Mutating a nanobody against an actinomycete monooxygenase

The starting design was a nanobody that laid its three binding loops, CDR1 to CDR3, across the helices of a monooxygenase from Actinomycetes. All structures and binding outcomes here were computed, and none was checked by experiment. Numbering is sequential along each chain.

Target: MWAVIGVWDIDADAIEPLRDQLTLMASSKIGLPGFVHGTWTRDGHMIQVYADEADARRYHQAMIDQGAVEPPGVRNVVWAVAEVGAESDASGWTDRAGQHHPPTTSPEPPG

Starting nanobody: QVQLQESGGGLVAAGGSLRLSCAASGNLFPGMIVGWYRQAPGKERELVASIVGIDITDYADSVKGRFTISRDNAKNTVYLAMASLKPEDTAVYYCAAVLPPPFGYSSMREYPYKYWGQGTQVTVSS

In silico complex, binder last:
């Protein structure tokens, strides 16, 4: 899996208008080829995970080619592609090869 | 490098129906925000309807309940079904699209659409 990573510097008075759109932004990505999941923080950080490198790089480059679409008070600081090394959630964690590891329920042995 | 082509415009009597189509090129189109705009003579261009993903839609108050936006990602096409047409709906209708930014605007009406079709004329006779 491959990630597209974005970080923005956001003026204090621009934060509130952006909060109303986060659900819209998150849902708009579902139709993109290879999209797996994404997370947007309220203070301007984002990670989107794609099934493979080509899908991540295609989205990354398309945003560059389209041009900056940044509202007033928002400036891009990081726009990058990186390979995912590991992921986890409440059901366990997934390694770089895509193998899922469930949470342990065994107590530590005495001694 | 998205190209958009509208079709389905024409002359129709008041109370009639039309379906506009916006056919797109490119494999990223399923993830784009798509809007239908219209411009009547002497008026500013206005957003009529927009769609994000499969079913997140927004409509101008003047067309709510009469117009329906939808998309078929297998055909790379977005539609505007127009019913109960009025002479006031007479305009050139434009399809517009943008790949959604990672942080966008507060509504689909504020997006800076980047790709535009050439327009299709809709004329509603009284």
């Amino acid at each position: 899996m491959w990630a597209v990573i974005g970080v923005w510097d956001i003026d204090a008075d621009a934060i509130e208008p952006l909060r109303d759109q986060l659900t819209l932004m998150a849902s708009s990505k579902i139709g993109l080829p290879g999209f797996v999941h994404g997370t947007w923080t309220r203070d301007g950080h984002m990670i989107q995970v794609y099934a493979d490198e080509a899908d991540a790089r295609r989205y990354h480059q398309a945003m560059i080619d389209q041009g900056a679409v940044e509202p007033p008070g928002v400036r891009n600081v990081v726009w990058a592609v990186a390979e995912v090394g590991a992921e986890s959630d409440a059901s366990g964690w997934t390694d770089r090869a895509g193998q899922h590891h469930p949470p342990t329920t065994s107590p530590e042995p005495p001694g | 490098q998205v190209q958009l082509q509208e079709s389905g415009g024409g002359l129709v009597a008041a109370g009639g129906s039309l379906r506009l189509s916006c056919a797109a090129s490119g494999n990223l189109f399923p993830g784009m925000i798509v809007g239908w705009y219209r411009q009547a003579p002497g008026k500013e261009r206005e957003l009529v309807a927009s769609i994000v993903g499969i079913d997140i839609t927004d409509y101008a108050d003047s067309v709510k309940g009469r117009f329906t936006i939808s998309r078929d990602n297998a055909k790379n096409t977005v539609y505007l079904a127009m019913a109960s047409l009025k002479p006031e709906d007479t305009a050139v209708y434009y399809c517009a699209a943008v790949l959604p930014p990672p942080f966008g605007y507060s509504s689909m009406r504020e997006y800076p659409y980047k790709y535009w079709g050439q327009g299709t004329q809709v004329t509603v006779s009284s």

In CDR3, Pro102 and Phe103 reached into a largely nonpolar pocket around the target's Trp8 and Trp40, while Leu99 lay against a neighbouring helix. Leu28 of CDR1 met target Leu32 and Arg58, and Val52 and Ile56 of CDR2 covered target Leu24.

Design 1 combined L99K and Y105N in CDR3. Leu99 had rested on target Tyr59, Ala62 and Met63, and Tyr105 on target Pro71. With these mutations, the binder's predicted hold loosened greatly. No reliable pose emerged, but a charged lysine plausibly suited the leucine's nonpolar site poorly.

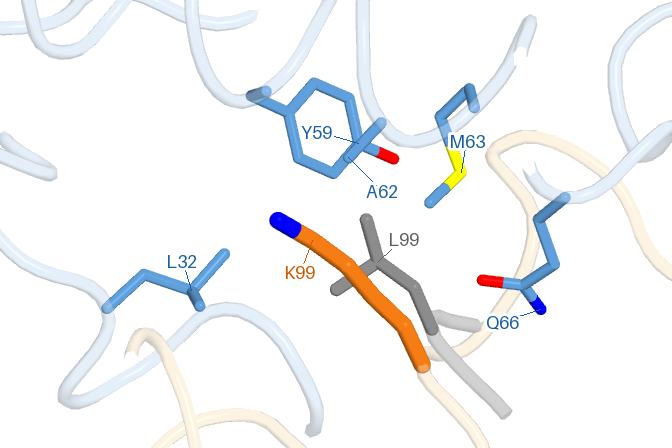
L99K near target Tyr59, Ala62 and Met63, with the old side chain gray, the new one orange and target residues blue. Throughout, dashed lines are the polar contacts of just the one model drawn; a bond that most other predictions lack is treated as absent in the text.

Design 2 made G31L in CDR1, where the glycine had grazed target Ser28, Gly31 and Leu32. The modelled effect was a looser hold than the starting design's. The variant could not be placed with confidence, so a lack of room for leucine is only a possible cause.

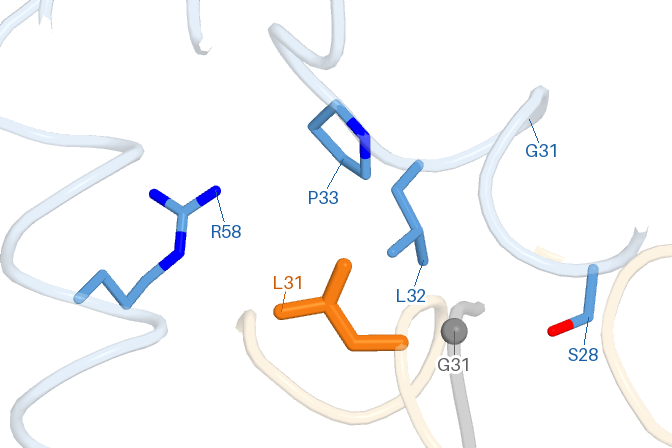
G31L beside target Ser28, Gly31 and Leu32.

Design 3 made P101R in CDR3, replacing a proline that had brushed target Met25, Lys29, Met63 and Val69. For predicted binding the mutation was beneficial, and it was carried forward. The arginine also made only light contacts, and binder Pro100 lost a backbone hydrogen bond to target Lys29. The gain may have come from bringing a positive charge near target Glu70.

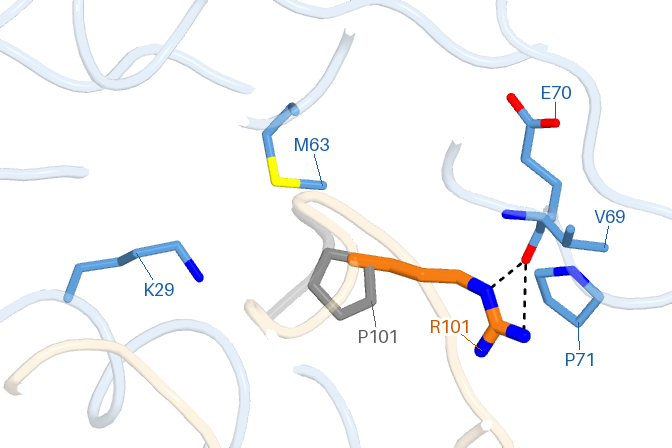
P101R near target Met63, Val69 and Glu70.

Design 4 introduced L28F, R101D and F103R. Leu28 had met target Leu32 and Arg58, Arg101 had approached target Glu70, and Phe103 had occupied the pocket. Predicted engagement faded sharply against the best design so far. There was no dependable pose, though burying a charge and setting two acids together were both plausible costs.

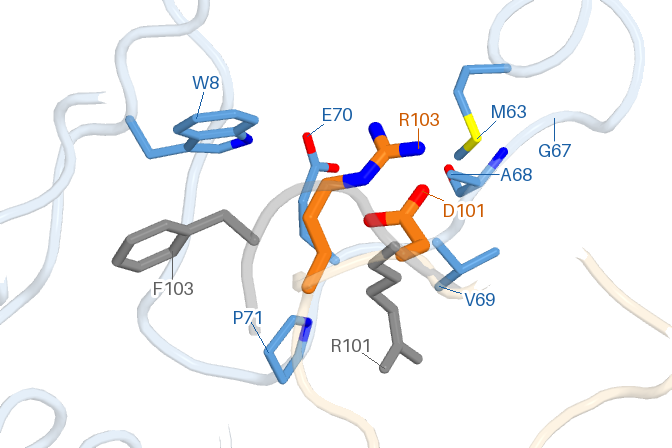
F103R and R101D laid onto the earlier design's pose, with target Trp8, Met63 and Glu70.

Design 5 made P30G in CDR1, G53Q in CDR2 and F103Y. Pro30 had touched target Gly31, Gly53 had skimmed target Ser27 and Ser28, and Phe103 had sat among target Trp8, Ile10, Leu22, Trp40 and Gly44. Predicted affinity rose, and all three mutations were kept. Tyr103 preserved the ring's contacts and hydrogen-bonded to the backbone of target Thr41 and His45, while Gln53 bonded to that of target Ser27. The tyrosine hydroxyl probably satisfied polar groups within the greasy pocket, although its contribution was not isolated.

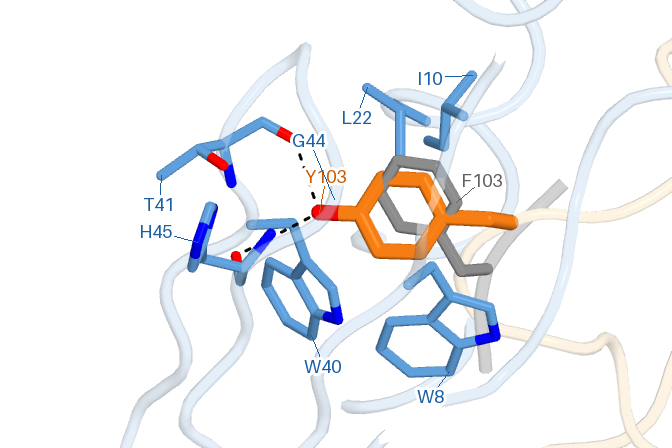
F103Y among target Trp8, Trp40, Thr41 and His45.

Design 6 joined two reversions, G30P and Y103F, to P112K in CDR3. Gly30 had made little contact, Tyr103 had bonded within the pocket, and Pro112 had leaned on target Val69. With these mutations, the computed hold loosened. Pro30 regained target Gly31, Lys112 found no steady partner, and Phe103 lacked the hydroxyl's hydrogen bonds, a likely source of the loss.

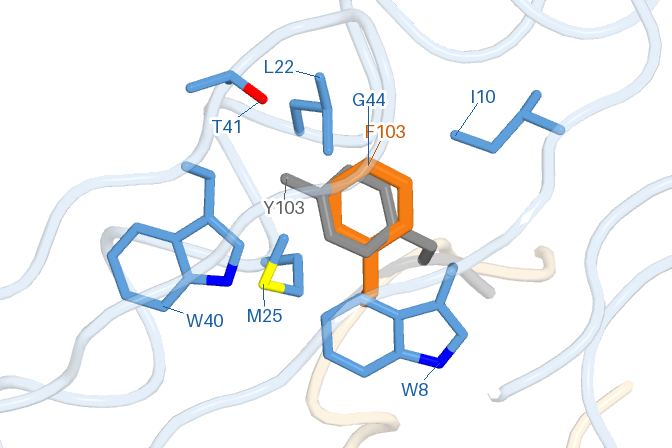
Y103F with target Trp8, Trp40 and Thr41.

Design 7 paired I54N, at a CDR2 position with no lasting target contact, with P112K, again removing the proline beside target Val69. The predicted effect was a tighter hold, and this became the best design so far. Neither new residue engaged the target steadily, so the contacts did not explain the gain. It did suggest that the reversions had been the trouble in design 6.

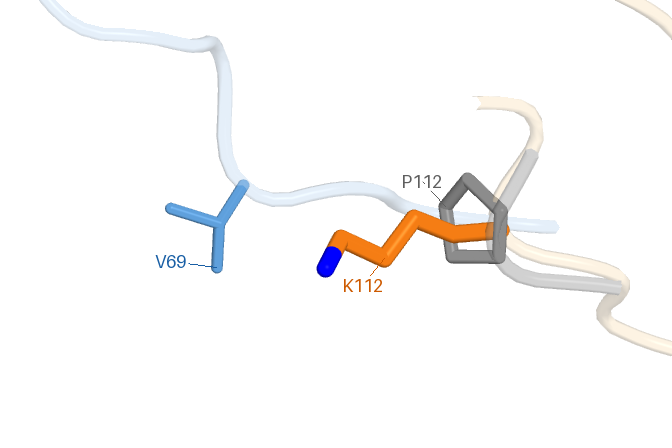
P112K and target Val69.

Design 8 made I56G and P100N. Ile56 had covered target Leu24, and Pro100 had lain on target Met25 with a backbone bond to Lys29. For modelled binding, the pair was harmful. Asn100 kept that bond and added one to target Ser28, but Gly56 hardly reached target Leu24. The new polar contact apparently did not repay the lost nonpolar packing.

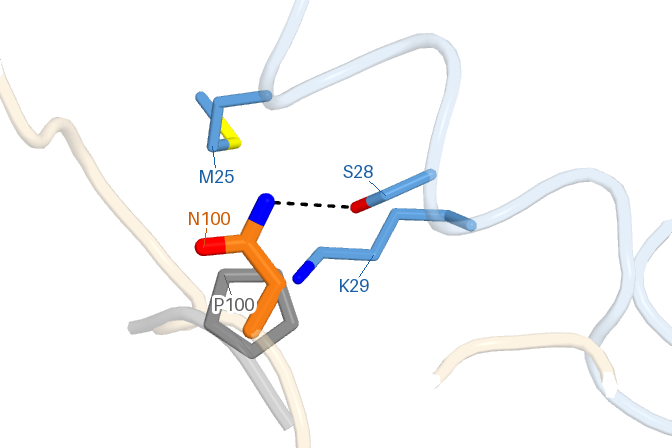
P100N with target Met25, Ser28 and Lys29.

Design 9 combined N27V and G30K in CDR1 with Y103L. Asn27 had touched target Arg58, Gly30 had grazed target Ser28 and Gly31, and Tyr103 had filled the pocket. Computed engagement faded greatly. Val27 and Lys30 both made contact, but Leu103 retained only target Trp8 and Gly44. Leucine, smaller and without a hydroxyl, probably left the pocket underfilled.

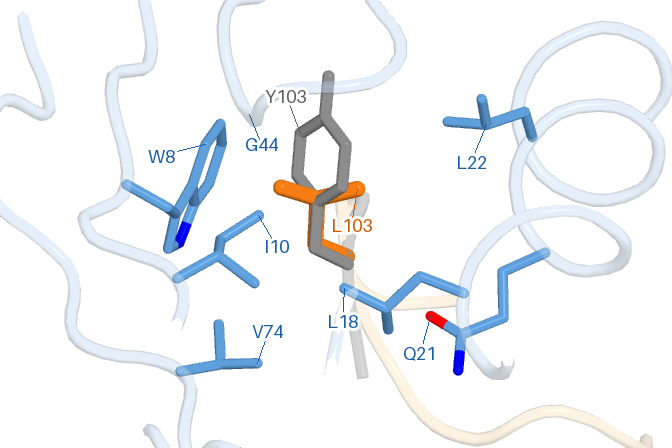
Y103L among target Trp8, Ile10, Leu22 and Gly44.

Design 10 made P102V, S107Q and Y115R in CDR3. Pro102 had pressed against target Trp8, Met25 and Met46, Ser107 had brushed target Gln21, and Tyr115 had met target Gln66. Predicted affinity fell far below that of the best design so far. Val102 kept the proline's partners, while Gln107 and Arg115 had no stable ones. Losing proline's rigidity or the Tyr115 contact may have been responsible.

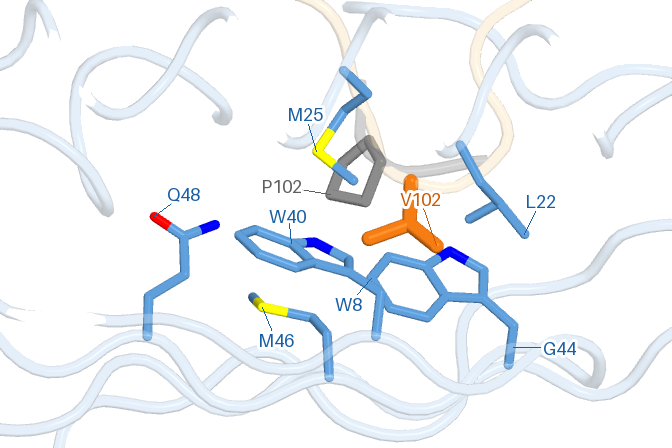
P102V against target Trp8, Met25 and Met46.

Design 11 introduced I56L, L99F and R101G. Ile56 had touched target Leu24, Leu99 had rested on target Ala62 and Met63, and Arg101 had lain loosely near target Glu70. With these mutations, the predicted hold loosened. Leu56 and Phe99 preserved the old contacts, and Gly101 formed a backbone bond to target Gln21. Exchanging a positive charge for a flexible glycine was one plausible cause.

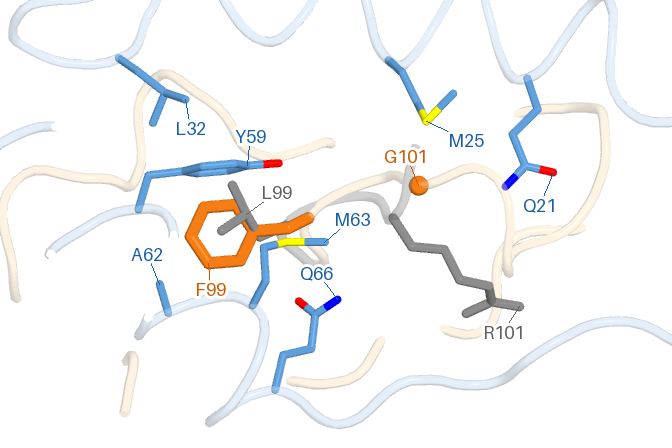
L99F and R101G with target Gln21, Ala62, Met63 and Gln66.

Design 12 made Y105G and S107D, where Tyr105 had leaned on target Gln21 and Ser107 had just reached it. The modelled hold was neither tighter nor looser, and the pair was not kept. Gly105 made only glancing contacts and Asp107 no steady one, suggesting that this tyrosine mattered much less than the one in the pocket.

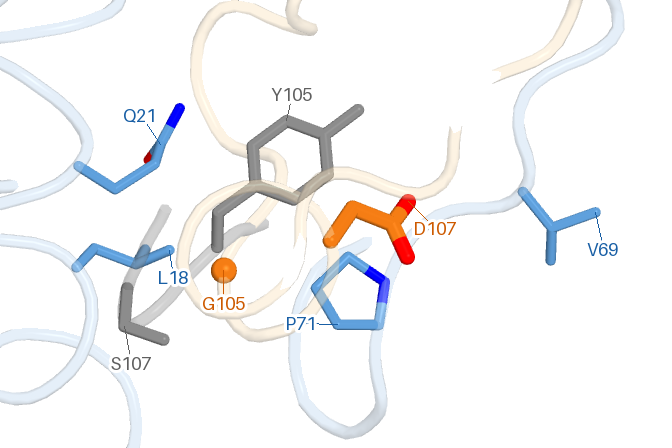
Y105G and S107D near target Leu18, Gln21 and Pro71.

Design 13 paired S107D with E110G in CDR3. Ser107 had grazed target Gln21, and Glu110 had lacked a regular partner. For predicted binding the mutations were inconsequential, and design 7 remained the best design so far. Asp107 only brushed target Leu24 and Gly110 stayed unengaged, as might be expected at the edge of an interface.

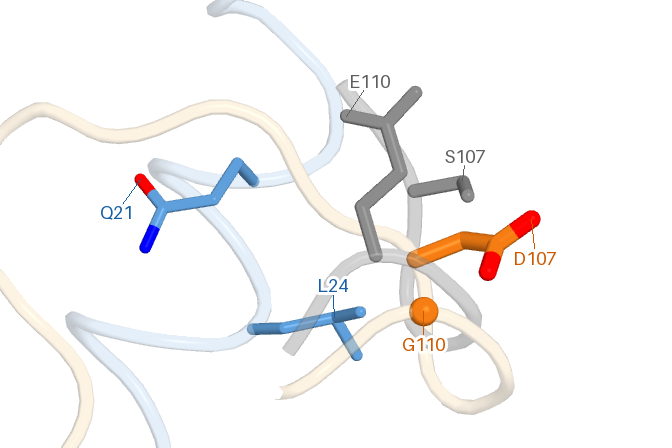
S107D and E110G with target Gln21 and Leu24.

Design 14 combined N27S, L99V and S107K. Asn27 had met target Arg58, Leu99 had covered target Ala62 and Met63, and Ser107 had skimmed target Gln21. Predicted engagement faded sharply. Ser27 hydrogen-bonded to target Arg58, Lys107 made no lasting contact, and Val99 touched target Tyr59, Met63 and Gln66 but lost Ala62. The shorter, beta-branched valine may have fitted the helix less well, though the contacts hardly explained so large a loss.

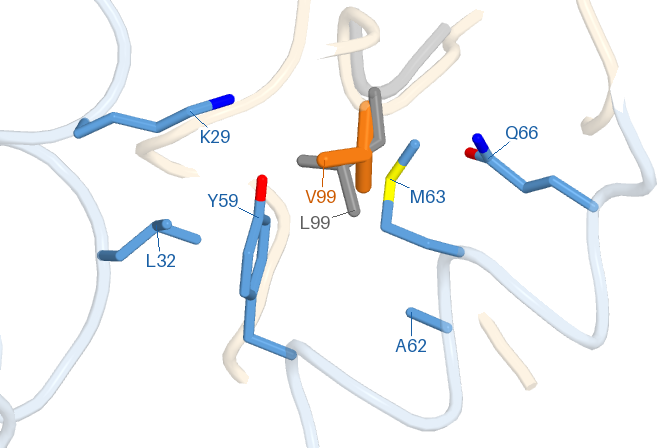
L99V beside target Tyr59, Ala62, Met63 and Gln66.

Design 15 made Q53H, P100E and Y103L. Gln53 had bonded to target Ser27, Pro100 had lain on target Met25, and Tyr103 had bonded to target Thr41 and His45. Computed affinity fell steeply. Glu100 kept the proline's contacts, but His53 and Leu103 touched the target without hydrogen-bonding to it. The missing bonds and aromatic ring probably contributed.

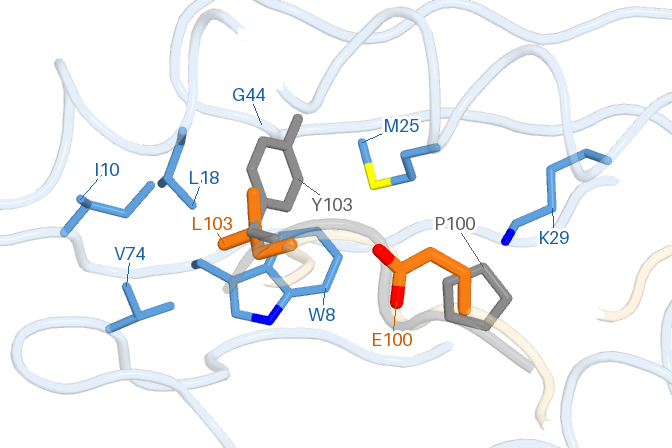
Y103L and P100E with target Trp8, Ile10, Met25 and Lys29.

Design 16 introduced G30A, Q53I and Y103S. Gly30 had scarcely met the target, whereas Gln53 and Tyr103 had both bonded to its backbone. With these mutations, the modelled hold loosened greatly. Ala30 touched target Gly31 and Ile53 touched target Ser27, but Ser103 merely grazed target Leu18. A hydroxyl seemed of little use without a ring to carry it into the pocket.

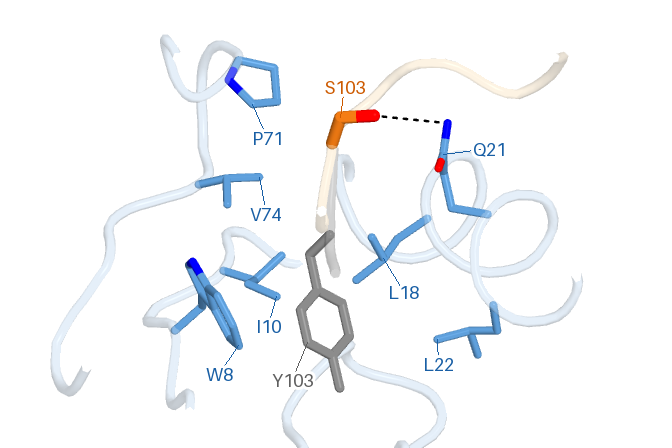
Y103S with target Trp8, Ile10, Leu18 and Leu22.

Design 17 made S106F and Y115F in CDR3. Ser106 had brushed target Pro17, Leu18 and Gln21, and Tyr115 had rested on target Gln66. The predicted effect was a looser hold. Phe115 kept only a faint contact, and Phe106 settled on target Leu24 and Met25, while binder Pro100 and Pro102 both lost that methionine. The new ring may have displaced existing packing.

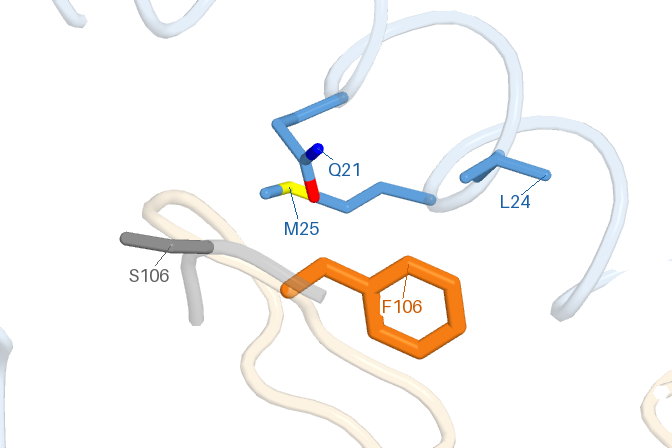
S106F with target Gln21, Leu24 and Met25, the old binder laid onto the new pose.

Design 18 combined G31Y, P102L and Y105L. Binder Gly31 had skimmed the surface around target Leu32, Pro102 had met target Trp8, Met25 and Met46, and Tyr105 had touched target Gln21. For computed binding, the combination was very harmful. No trustworthy pose resulted, but the loss echoed those seen earlier on enlarging binder residue 31 or replacing Pro102.

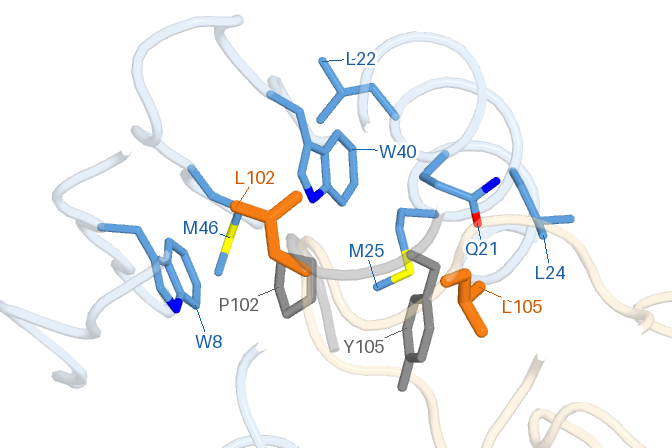
P102L and Y105L with target Trp8, Gln21, Met25 and Met46.

Design 19 made P100I, G104D and Y111R in CDR3. Pro100 had contacted target Met25 and Lys29, Gly104 had grazed target Leu18 and Pro71, and Tyr111 had hydrogen-bonded to target Gln21. Predicted engagement intensified, and the mutations were kept. Ile100 preserved the proline's contacts, Asp104 rested on target Pro71, and Arg111 gave up the hydrogen bond. Binder Val52, Val98 and Arg101 gained contacts with target Leu24, Gln66 and Met63, respectively. The loops may have seated more closely, though no single mutation could be credited.

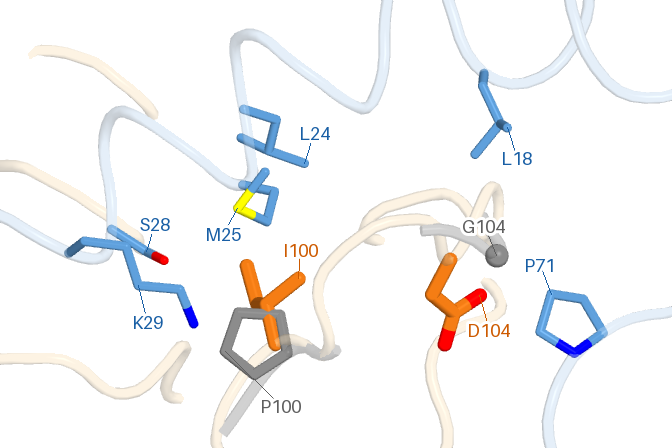
P100I and G104D with target Met25, Lys29 and Pro71.

Design 19 was the best overall, with a confidently modelled interface and far better predicted binding than the start. It carried P30G, G53Q, I54N, P100I, P101R, F103Y, G104D, Y111R and P112K.

Final nanobody: QVQLQESGGGLVAAGGSLRLSCAASGNLFGGMIVGWYRQAPGKERELVASIVQNDITDYADSVKGRFTISRDNAKNTVYLAMASLKPEDTAVYYCAAVLIRPYDYSSMRERKYKYWGQGTQVTVSS

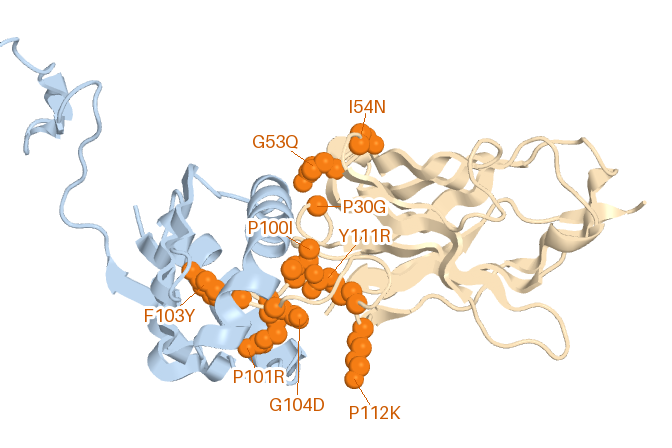
The whole final complex, with the target pale blue, the binder pale orange and side chains that differ from the start as orange spheres.

Against this target, the predictions favored a binder anchored by CDR3. Tyr103 supplied a ring for the tryptophan-lined pocket and a hydroxyl for the backbone of target Thr41 and His45. Beside it, they favored proline at 102, leucine at 99 against target Ala62 and Met63, and a nonpolar residue at 100 over target Met25. Arg101, the only gain made by a lone mutation, ended in a salt bridge with target Glu70. Support came from Gln53 bonding to the target backbone, nonpolar CDR2 residues near target Leu24, and Leu28 against target Leu32 and Arg58.

The predictions tolerated some change at binder positions 105, 107 and 110. They disfavored bulk at 31 and, judging from combined mutations, a nonaromatic residue at 103, replacement of Leu99, Arg101 or Pro102, and a large ring at 106.